# Side-chain choices in an antibody Fv against ArsR

The target is the regulatory protein ArsR from the Terrabacteria group, possibly a single domain of it. Its binding site spans helices, strands and loops, and mixes charged side chains with nonpolar surface.

Target sequence: MQLTLSTISEPNRFNIIELLKQGPRSVSDLVELLNIGQPQVSRHLRILNEAGLVKVRKNAQQRIYSLEARPFQELDEWLDSFSRLWEERLDNFEDYMSDLNGKES

Starting Fv: VH: EVQLVQSGAEVKKPGSSVKVSCKASGYTFNSYSISWVRQAPGQGLEWMGVILPKYGYENYAQKFQGRVTITADESTSTAYMELSSLRSEDTAVYYCARGGGFSVYYLGYWGQGTLVTVSS VL: NFMLTQPHSVSESPGKTVTISCTRSSGSIGHHNVQWYQQRPGSAPTTVIYENNKRLSGVPDRFSGSIDSSSNSASLTISGLKTEDEADYYCQSSDIFEVLPVFGGGTKLTVL

Predicted structure:
Amino acid sequence: MQLTLSTISEPNRFNIIELLKQGPRSVSDLVELLNIGQPQVSRHLRILNEAGLVKVRKNAQQRIYSLEARPFQELDEWLDSFSRLWEERLDNFEDYMSDLNGKES
Amino acid sequence: EVQLVQSGAEVKKPGSSVKVSCKASGYTFNSYSISWVRQAPGQGLEWMGVILPKYGYENYAQKFQGRVTITADESTSTAYMELSSLRSEDTAVYYCARGGGFSVYYLGYWGQGTLVTVSS
Amino acid sequence: NFMLTQPHSVSESPGKTVTISCTRSSGSIGHHNVQWYQQRPGSAPTTVIYENNKRLSGVPDRFSGSIDSSSNSASLTISGLKTEDEADYYCQSSDIFEVLPVFGGGTKLTVL
């Protein structure tokens, strides 16, 4: 999970992830859409692949990249833990407010 | 105007194969995904798979893995779905649908549907 | 994997407003785009809403889509109901990591 956060914090890698959320893309498509050089895109894809965030399928003479599920599922679960935390605090706040309203109790 | 015109209805025997065509017009064929969705009589929609013609990239629902093959011929702007080892529960209307640009997750335009009946 | 749950049927009178719900069983609905499709009897589906709340060209303004993260659900709202709105409605979302679109079970809208 920490590796995922550190890896996607770089703006170009973040933008690659955003583009891949819409579907698989070739290196040449990413070069065109990001308007940075192919060596930079290829380096970012290698870093993303080594971090386990993207997978590649060779199709003819193209490399097609798509997202890996597991690290983003772990991140999603981590974000959900904050919602449960806030739900518990709201329940406790409602109990507290209830006690104040029934002050003589 | 975007149009997807599918091949006609078919009646098939169990154990055989069917190949449904979907001819696209009104847009750049290679720029959009084509998905296949089926609907059994009285039932809901069921996604089968997708092709990105530009890349020749396909992906299939696990339920159909090994039985379905989706292909595309960009010279005729036509996508195909072939389903093998047919069973009676494969009786359904089969739809092709075009995605929204690079997105493979939403379906913007639909073909008219092709009824495939599997009976003895 | 996840499921999308819709009510089997809803009904409402012409001129009124109806809301069709779509609840996601796992994963956050807000992290994945939701689409809505209309299917009249004997016809192919047509797209009404894409990317949560965007109407496809030609879809009347009385159709709207929304997301409620607290209930992990999406909603299609149809105001000013017309008899021509009588149809089956399907929500659809995705597991974008496995390239897997998933449809809800469908809701039959009756306009009485």
């Amino acid at each position: 999970m920490q590796l995922t956060l550190s890896t996607i914090s770089e703006p170009n890698r973040f933008n690659i992830i955003e583009l891949l959320k819409q579907g698989p893309r070739s290196v040449s498509d990413l070069v065109e859409l990001l308007n940075i050089g192919q060596p930079q895109v290829s380096r970012h894809l290698r870093i993303l692949n080594e971090a386990g965030l993207v997978k590649v399928r060779k199709n003819a003479q193209q490399r097609i990249y798509s997202l890996e599920a597991r690290p983003f599922q772990e991140l999603d679960e981590w974000l959900d833990s904050f919602s449960r935390l806030w739900e518990e605090r709201l329940d406790n706040f409602e109990d507290y407010m209830s006690d104040l309203n029934g002050k003589e109790s | 105007e975007v149009q997807l015109v599918q091949s006609g209805a078919e009646v098939k025997k169990p154990g055989s194969s069917v190949k449904v065509s979907c001819k696209a017009s009104g847009y750049t064929f290679n720029s959009y995904s084509i998905s296949w969705v089926r609907q059994a009589p009285g039932q809901g929609l069921e996604w089968m798979g997708v092709i990105l013609p530009k890349y020749g990239y396909e992906n299939y629902a696990q339920k159909f893995q090994g039985r379905v093959t989706i292909t595309a011929d960009e010279s005729t702007s036509t996508a195909y779905m072939e389903l093998s080892s047919l069973r009676s529960e494969d009786t359904a209307v089969y739809y092709c649908a075009r995605g929204g640009g690079f997105s493979v997750y939403y379906l913007g335009y639909w073909g008219q549907g092709t009824l495939v009946t599997v009976s003895s | 994997n996840f499921m999308l749950t819709q009510p089997h049927s809803v009904s409402e009178s012409p001129g009124k407003t109806v809301t069709i719900s779509c609840t996601r069983s796992s994963g956050s609905i807000g992290h994945h785009n939701v689409q809505w499709y209309q299917q009249r009897p004997g016809s192919a589906p047509t797209t009404v809403i894409y990317e949560n709340n965007k109407r496809l060209s030609g879809v009347p303004d009385r159709f709207s889509g929304s997301i409620d993260s607290s209930s992990n659900s999406a909603s299609l709202t149809i105001s000013g109901l017309k008899t021509e709105d009588e149809a089956d409605y399907y929500c659809q979302s995705s597991d974008i990591f496995e390239v897997l679109p998933v449809f809800g079970g469908g809701t039959k809208l009756t306009v009485l």

Numbering runs sequentially along each chain rather than by an antibody scheme. Binder residues are marked VH or VL; all others belong to ArsR. Each step is compared with the parent, the best design so far. Nothing here has been measured: the structures and all effects on binding are computed predictions.

## 1. VH Y55D

The substitution VH Y55D is expected to hurt binding. In the parent, the tyrosine lies against ArsR Arg25, Ser26, Asp29, Gln62 and Ile64, hydrogen-bonds to Asp29 and makes a backbone hydrogen bond with Asn59. The variant cannot be placed reliably. Losing the ring and bringing a negative charge near Asp29 may be costly in this particular background. The parent is kept.

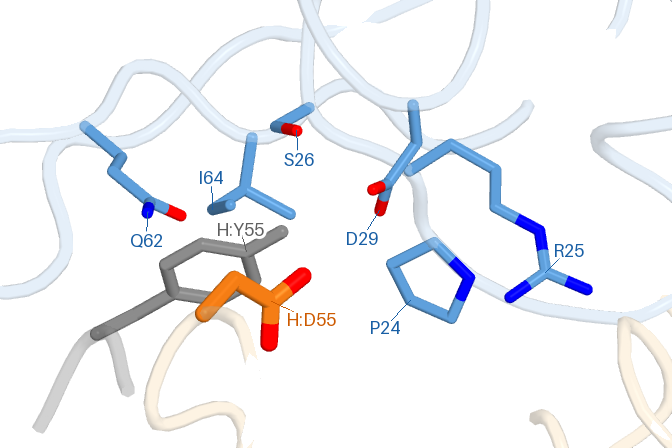
VH Y55D, with the old side chain in gray, the new one in orange and target residues, including Arg25, Asp29 and Ile64, in blue. The close-ups each come from a single predicted structure, whose polar contacts are dashed; the discussion ignores those that don't recur across predictions.

## 2. VH Y57L and VH Y105F

Together, VH Y57L and VH Y105F are expected to hurt. VH Tyr57 rests on target Pro24, Arg57 and Ile64, and VH Tyr105 on Gln22. One substitution removes a ring and the other a hydroxyl, but neither is isolated and the variant's binding geometry is uncertain. Both are dropped.

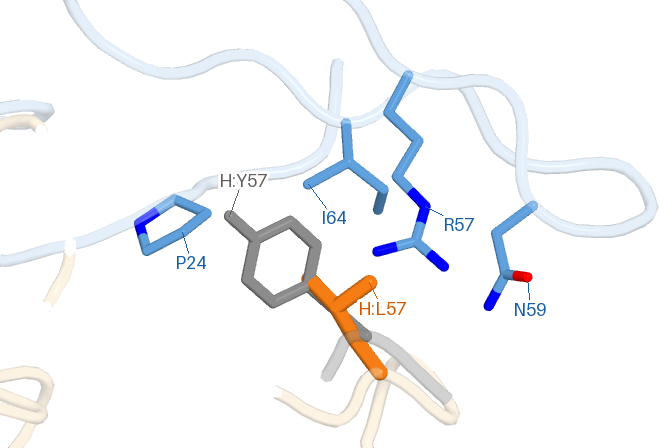
VH Y57L beside target Pro24, Arg57 and Ile64.

## 3. VH Y55R

VH Y55R is also expected to hurt, and is discarded. Arginine could in principle pair with target Asp29, yet no dependable complex emerges. A complementary charge alone seems insufficient here.

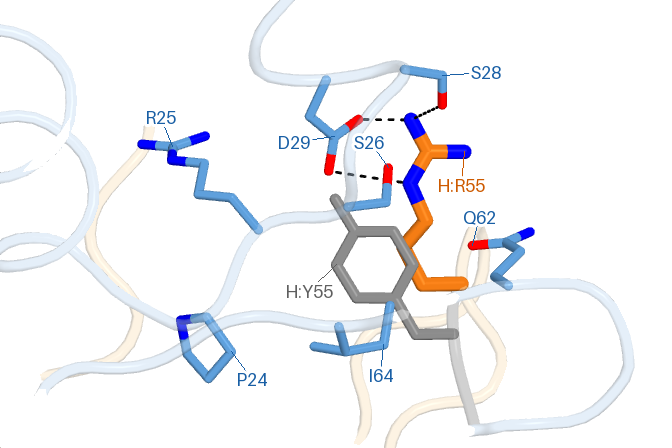
VH Y55R near target Arg25, Asp29 and Ile64.

## 4. VL F97V

With VL F97V, little change in binding is expected. Valine keeps the phenylalanine's contacts with target Leu67 and Ala69 but loses Glu68 and Phe72. Elsewhere, VH Glu58 gains a salt bridge to Arg57 and VL His31 meets Leu79, which may offset the loss. The parent retains phenylalanine.

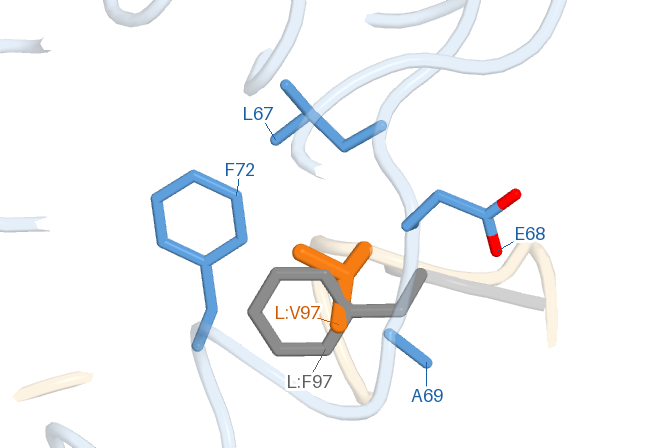
VL F97V with target Leu67, Glu68, Ala69 and Phe72.

## 5. VL H31M

VL H31M, in CDR-L1, is expected to help. Histidine hydrogen-bonds to target Asp76, whereas methionine lies against both Asp76 and Phe72. Its flexible, nonpolar side chain probably suits the aromatic ring on this helix well enough to repay the lost bond. This variant becomes the parent.

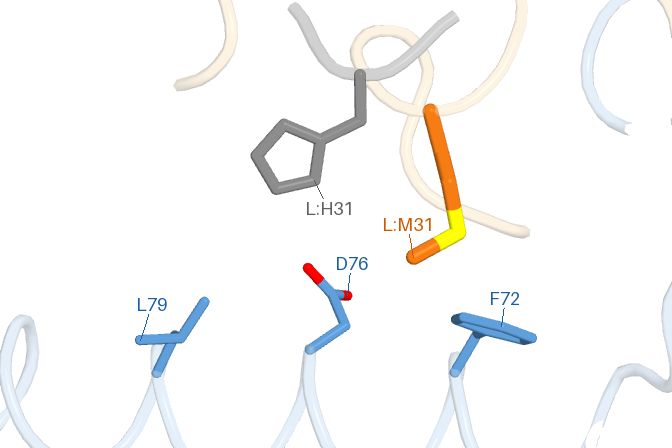
VL H31M beside target Phe72, Asp76 and Leu79.

## 6. VH Y105D and VL M31N

Combining VH Y105D with VL M31N is expected to hurt. VH Asp105 has no lasting contact where tyrosine met target Gln22, and VL Asn31 leaves Phe72 and only grazes Asp76. Backbone hydrogen bonds from VH Val104 to Gln22 and from VL Phe97 to Lys55 also disappear.

New contacts, of VH Tyr55 with Arg25 and Ser26 and of VL Phe97 with Gln73, apparently fail to compensate. Both replacements may be too short and polar, though their effects cannot be separated. Neither is kept.

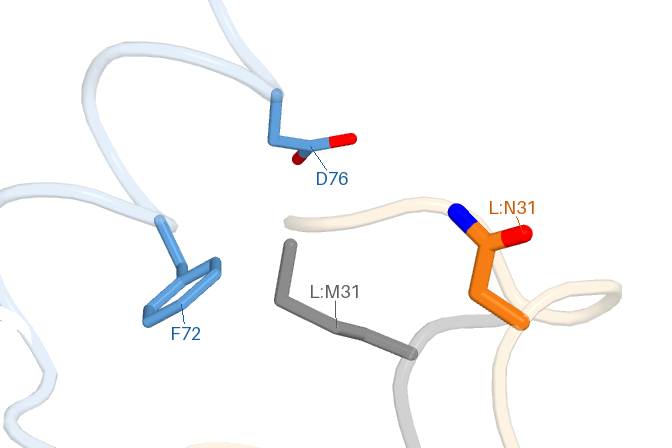
VL M31N next to target Phe72 and Asp76.

## 7. VH K54Y and VH V104N

The pair VH K54Y and VH V104N is expected to hurt severely. In the parent, VH Lys54 forms a salt bridge with target Asp29, while VH Val104 touches Gly23 and Pro24 and bonds to Gln22, backbone to backbone. The variant has no trustworthy placement. The lost charge, the lost nonpolar surface or both could be responsible, and the parent stands.

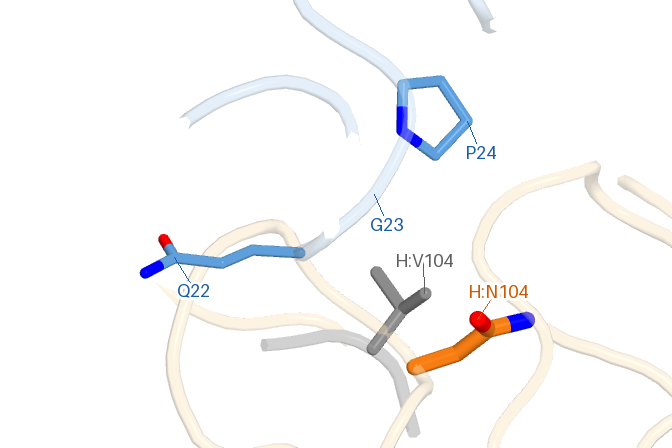
VH V104N, overlaid on the parent's pose, with target Gln22, Gly23 and Pro24.

## 8. VH Y55Q and VL V99M

Introducing VH Y55Q and VL V99M is expected to hurt. Glutamine preserves the hydrogen bonds to target Asp29 and Asn59 and the contact with Ile64, but not the ring's packing against Ser26 and Asp29. VL Met99 touches Pro24 as valine does. VH Lys54 gains a salt bridge to Glu32, while VH Tyr57 loses Ile64. Poorer packing may contribute, but neither substitution can be singled out, and both are set aside.

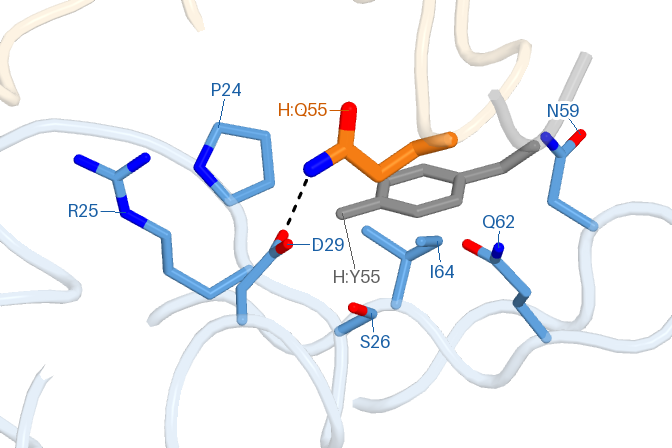
VH Y55Q among target Ser26, Asp29, Asn59 and Ile64.

## 9. VL I96V

The substitution VL I96V is expected to hurt. Isoleucine sits against target Lys21, whereas valine, one carbon smaller, only brushes Lys21 and Leu67. The extra reach seems to matter, perhaps for meeting the hydrocarbon part of the lysine. Isoleucine stays.

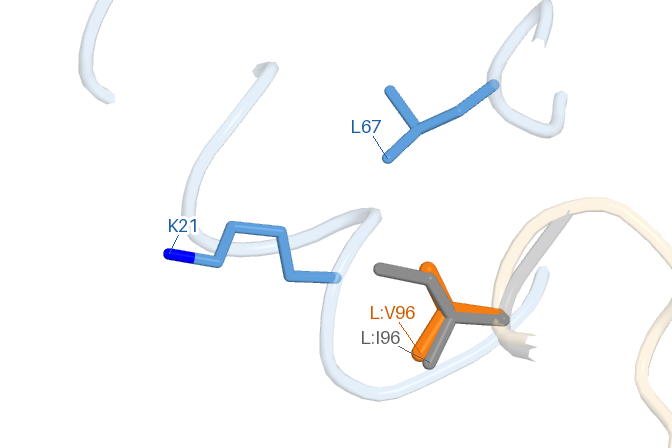
VL I96V beside target Lys21 and Leu67.

## 10. VL I96E

VL I96E is expected to hurt greatly and is rejected. Although glutamate might attract target Lys21, no convincing complex is predicted. Read with step 9, this suggests that the position depends on nonpolar packing more than on charge pairing.

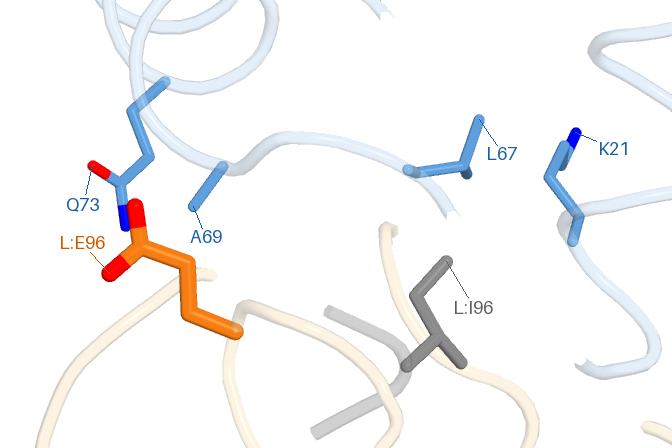
VL I96E, superimposed on the parent's pose, near target Lys21, Leu67 and Gln73.

## 11. VH Y55D and VL L56P

Made together, VH Y55D and VL L56P are expected to help, and both enter the parent. VH Asp55 keeps the backbone hydrogen bond with target Asn59 and the contact with Ile64, but sits close to the like-charged Asp29. Its neighbor VH Lys54 gains a salt bridge to Glu32. Neither leucine nor proline at VL 56 contacts ArsR consistently.

The contacts do not explain the gain, since the same salt bridge appears in step 8. VH Y55D alone is unfavorable in step 1, so the difference may lie with VL Pro56, the inherited VL Met31 or their combination.

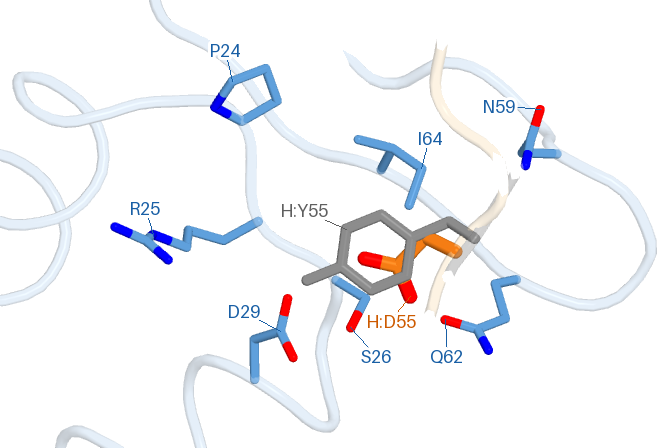
VH Y55D with target Ser26, Asp29, Asn59 and Ile64.

## 12. VL F97S

VL F97S is expected to hurt badly. The phenylalanine covers target Leu67, Glu68, Ala69 and Phe72 and makes a backbone hydrogen bond with Lys55; with serine, the Fv cannot be positioned with confidence. Because valine is tolerated in step 4, nonpolar character probably matters more than the ring itself. The parent is unchanged.

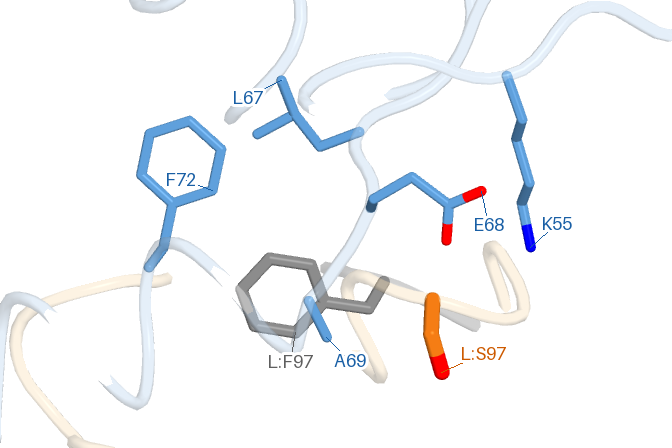
VL F97S beside target Lys55, Leu67, Ala69 and Phe72.

## 13. VH D55Q and VH Y57N

Pairing VH D55Q with VH Y57N is expected to hurt severely. Glutamine removes the like charge near target Asp29, but asparagine gives up the ring that spans Pro24, Arg57 and Ile64. No reliable arrangement results. As in step 2, losing VH Tyr57 is a plausible but unisolated cause. Neither substitution is carried forward.

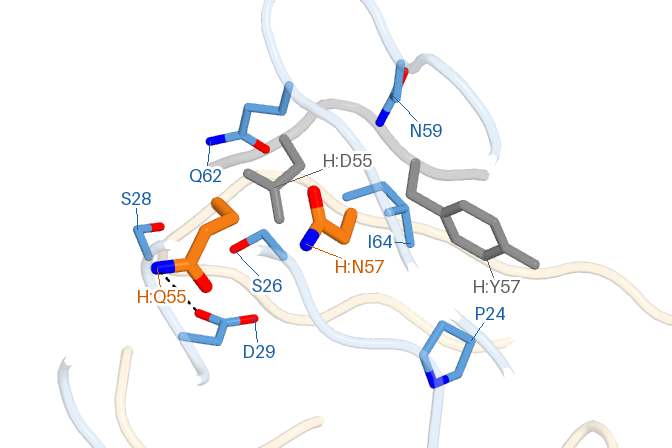
VH D55Q and VH Y57N near target Pro24, Asp29, Asn59 and Ile64.

## 14. VH G56R and VH Y105R

VH G56R plus VH Y105R is expected to hurt a great deal, so the parent remains. VH Gly56 lightly touches target Asn59, and VH Tyr105 leans on Gln22. How the variant would sit is unclear. Arginine may crowd the glycine's position or substitute poorly for the flat ring.

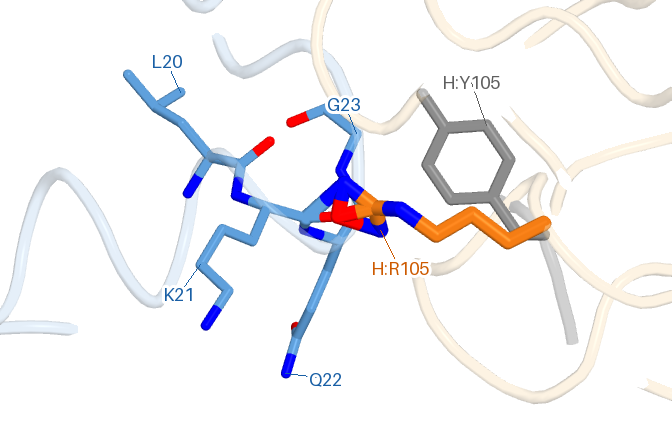
VH Y105R with target Lys21, Gln22 and Gly23.

## 15. VH F102L

In CDR-H3, VH F102L is expected to help. Leucine retains the backbone hydrogen bond with target Arg25 and gives up contact with Leu33. Further along the loop, VH Ser103 gains a backbone hydrogen bond with Gln22, and VH Tyr105 reaches Gly23. The smaller side chain may let the loop settle more closely against ArsR. The variant is the new parent.

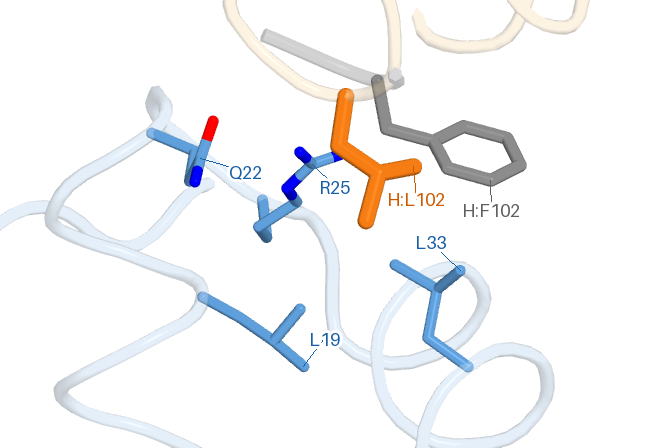
VH F102L among target Leu19, Gln22, Arg25 and Leu33.

## 16. VH L52M and VH K54N

Jointly, VH L52M and VH K54N are expected to hurt. Methionine contacts target Pro24 as leucine does, but asparagine replaces the salt bridges to Asp29 and Glu32 with a hydrogen bond to Asp29. VH Asp55 loses a hydrogen bond to Ser26 and VH Tyr105 leaves Gly23, although VH Leu102 now reaches Leu33. The missing positive charge is a likely, though unisolated, cause. Both substitutions are dropped.

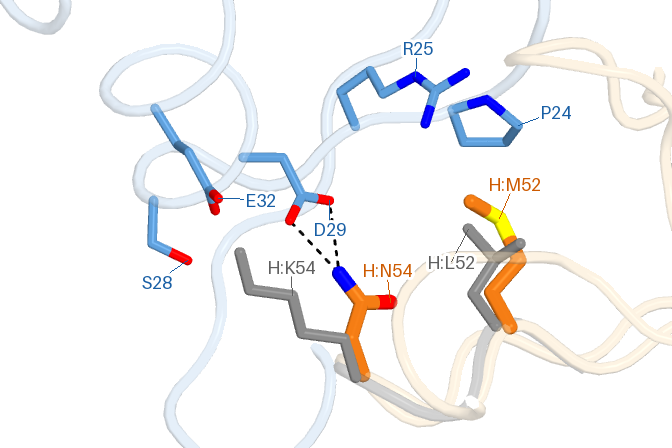
VH K54N and VH L52M beside target Pro24, Asp29 and Glu32.

## The resulting design

The best design is that of step 15, carrying VH Y55D, VH F102L, VL H31M and VL L56P. It is predicted to bind far better than the start, with a confidently modelled interface.

Final Fv: VH: EVQLVQSGAEVKKPGSSVKVSCKASGYTFNSYSISWVRQAPGQGLEWMGVILPKDGYENYAQKFQGRVTITADESTSTAYMELSSLRSEDTAVYYCARGGGLSVYYLGYWGQGTLVTVSS VL: NFMLTQPHSVSESPGKTVTISCTRSSGSIGMHNVQWYQQRPGSAPTTVIYENNKRPSGVPDRFSGSIDSSSNSASLTISGLKTEDEADYYCQSSDIFEVLPVFGGGTKLTVL

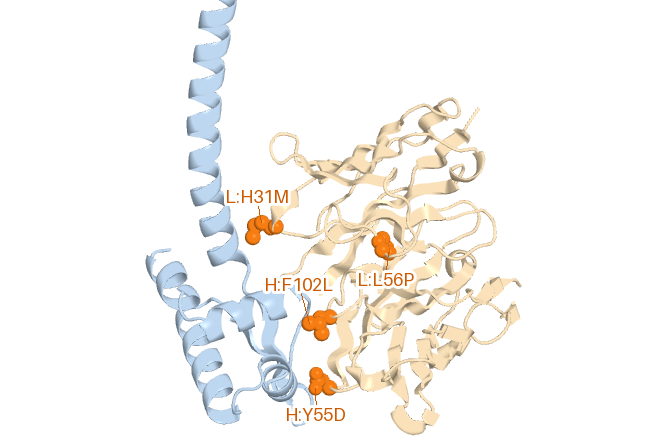
The final complex, with ArsR in pale blue, the Fv in pale orange and side chains that differ from the start as orange spheres.

## What ArsR wants from a binder

In VL, the predictions favor nonpolar side chains of adequate size: methionine at 31 against target Phe72 and Asp76, isoleucine at 96 against Lys21, and phenylalanine or valine at 97 against Leu67 and Ala69.

In VH, they favor lysine at 54 facing target Asp29 and Glu32, glycine at 56, and tyrosine at 57 over Pro24, Arg57 and Ile64, although this evidence comes from paired substitutions. VH 55 depends on context, with aspartate favored only alongside VL Met31 and VL Pro56. CDR-H3 fares best with VH Leu102, VH Val104 and VH Tyr105, which meet the target from Gln22 to Arg25 through packing and backbone hydrogen bonds.

The predictions argue against shortening VL Ile96, neutralizing VH Lys54, or putting small polar or charged residues at VL 31, 96 and 97 or VH 57, 104 and 105. A nearby opposite charge on ArsR is not, by itself, a reason to give up a well-packed side chain.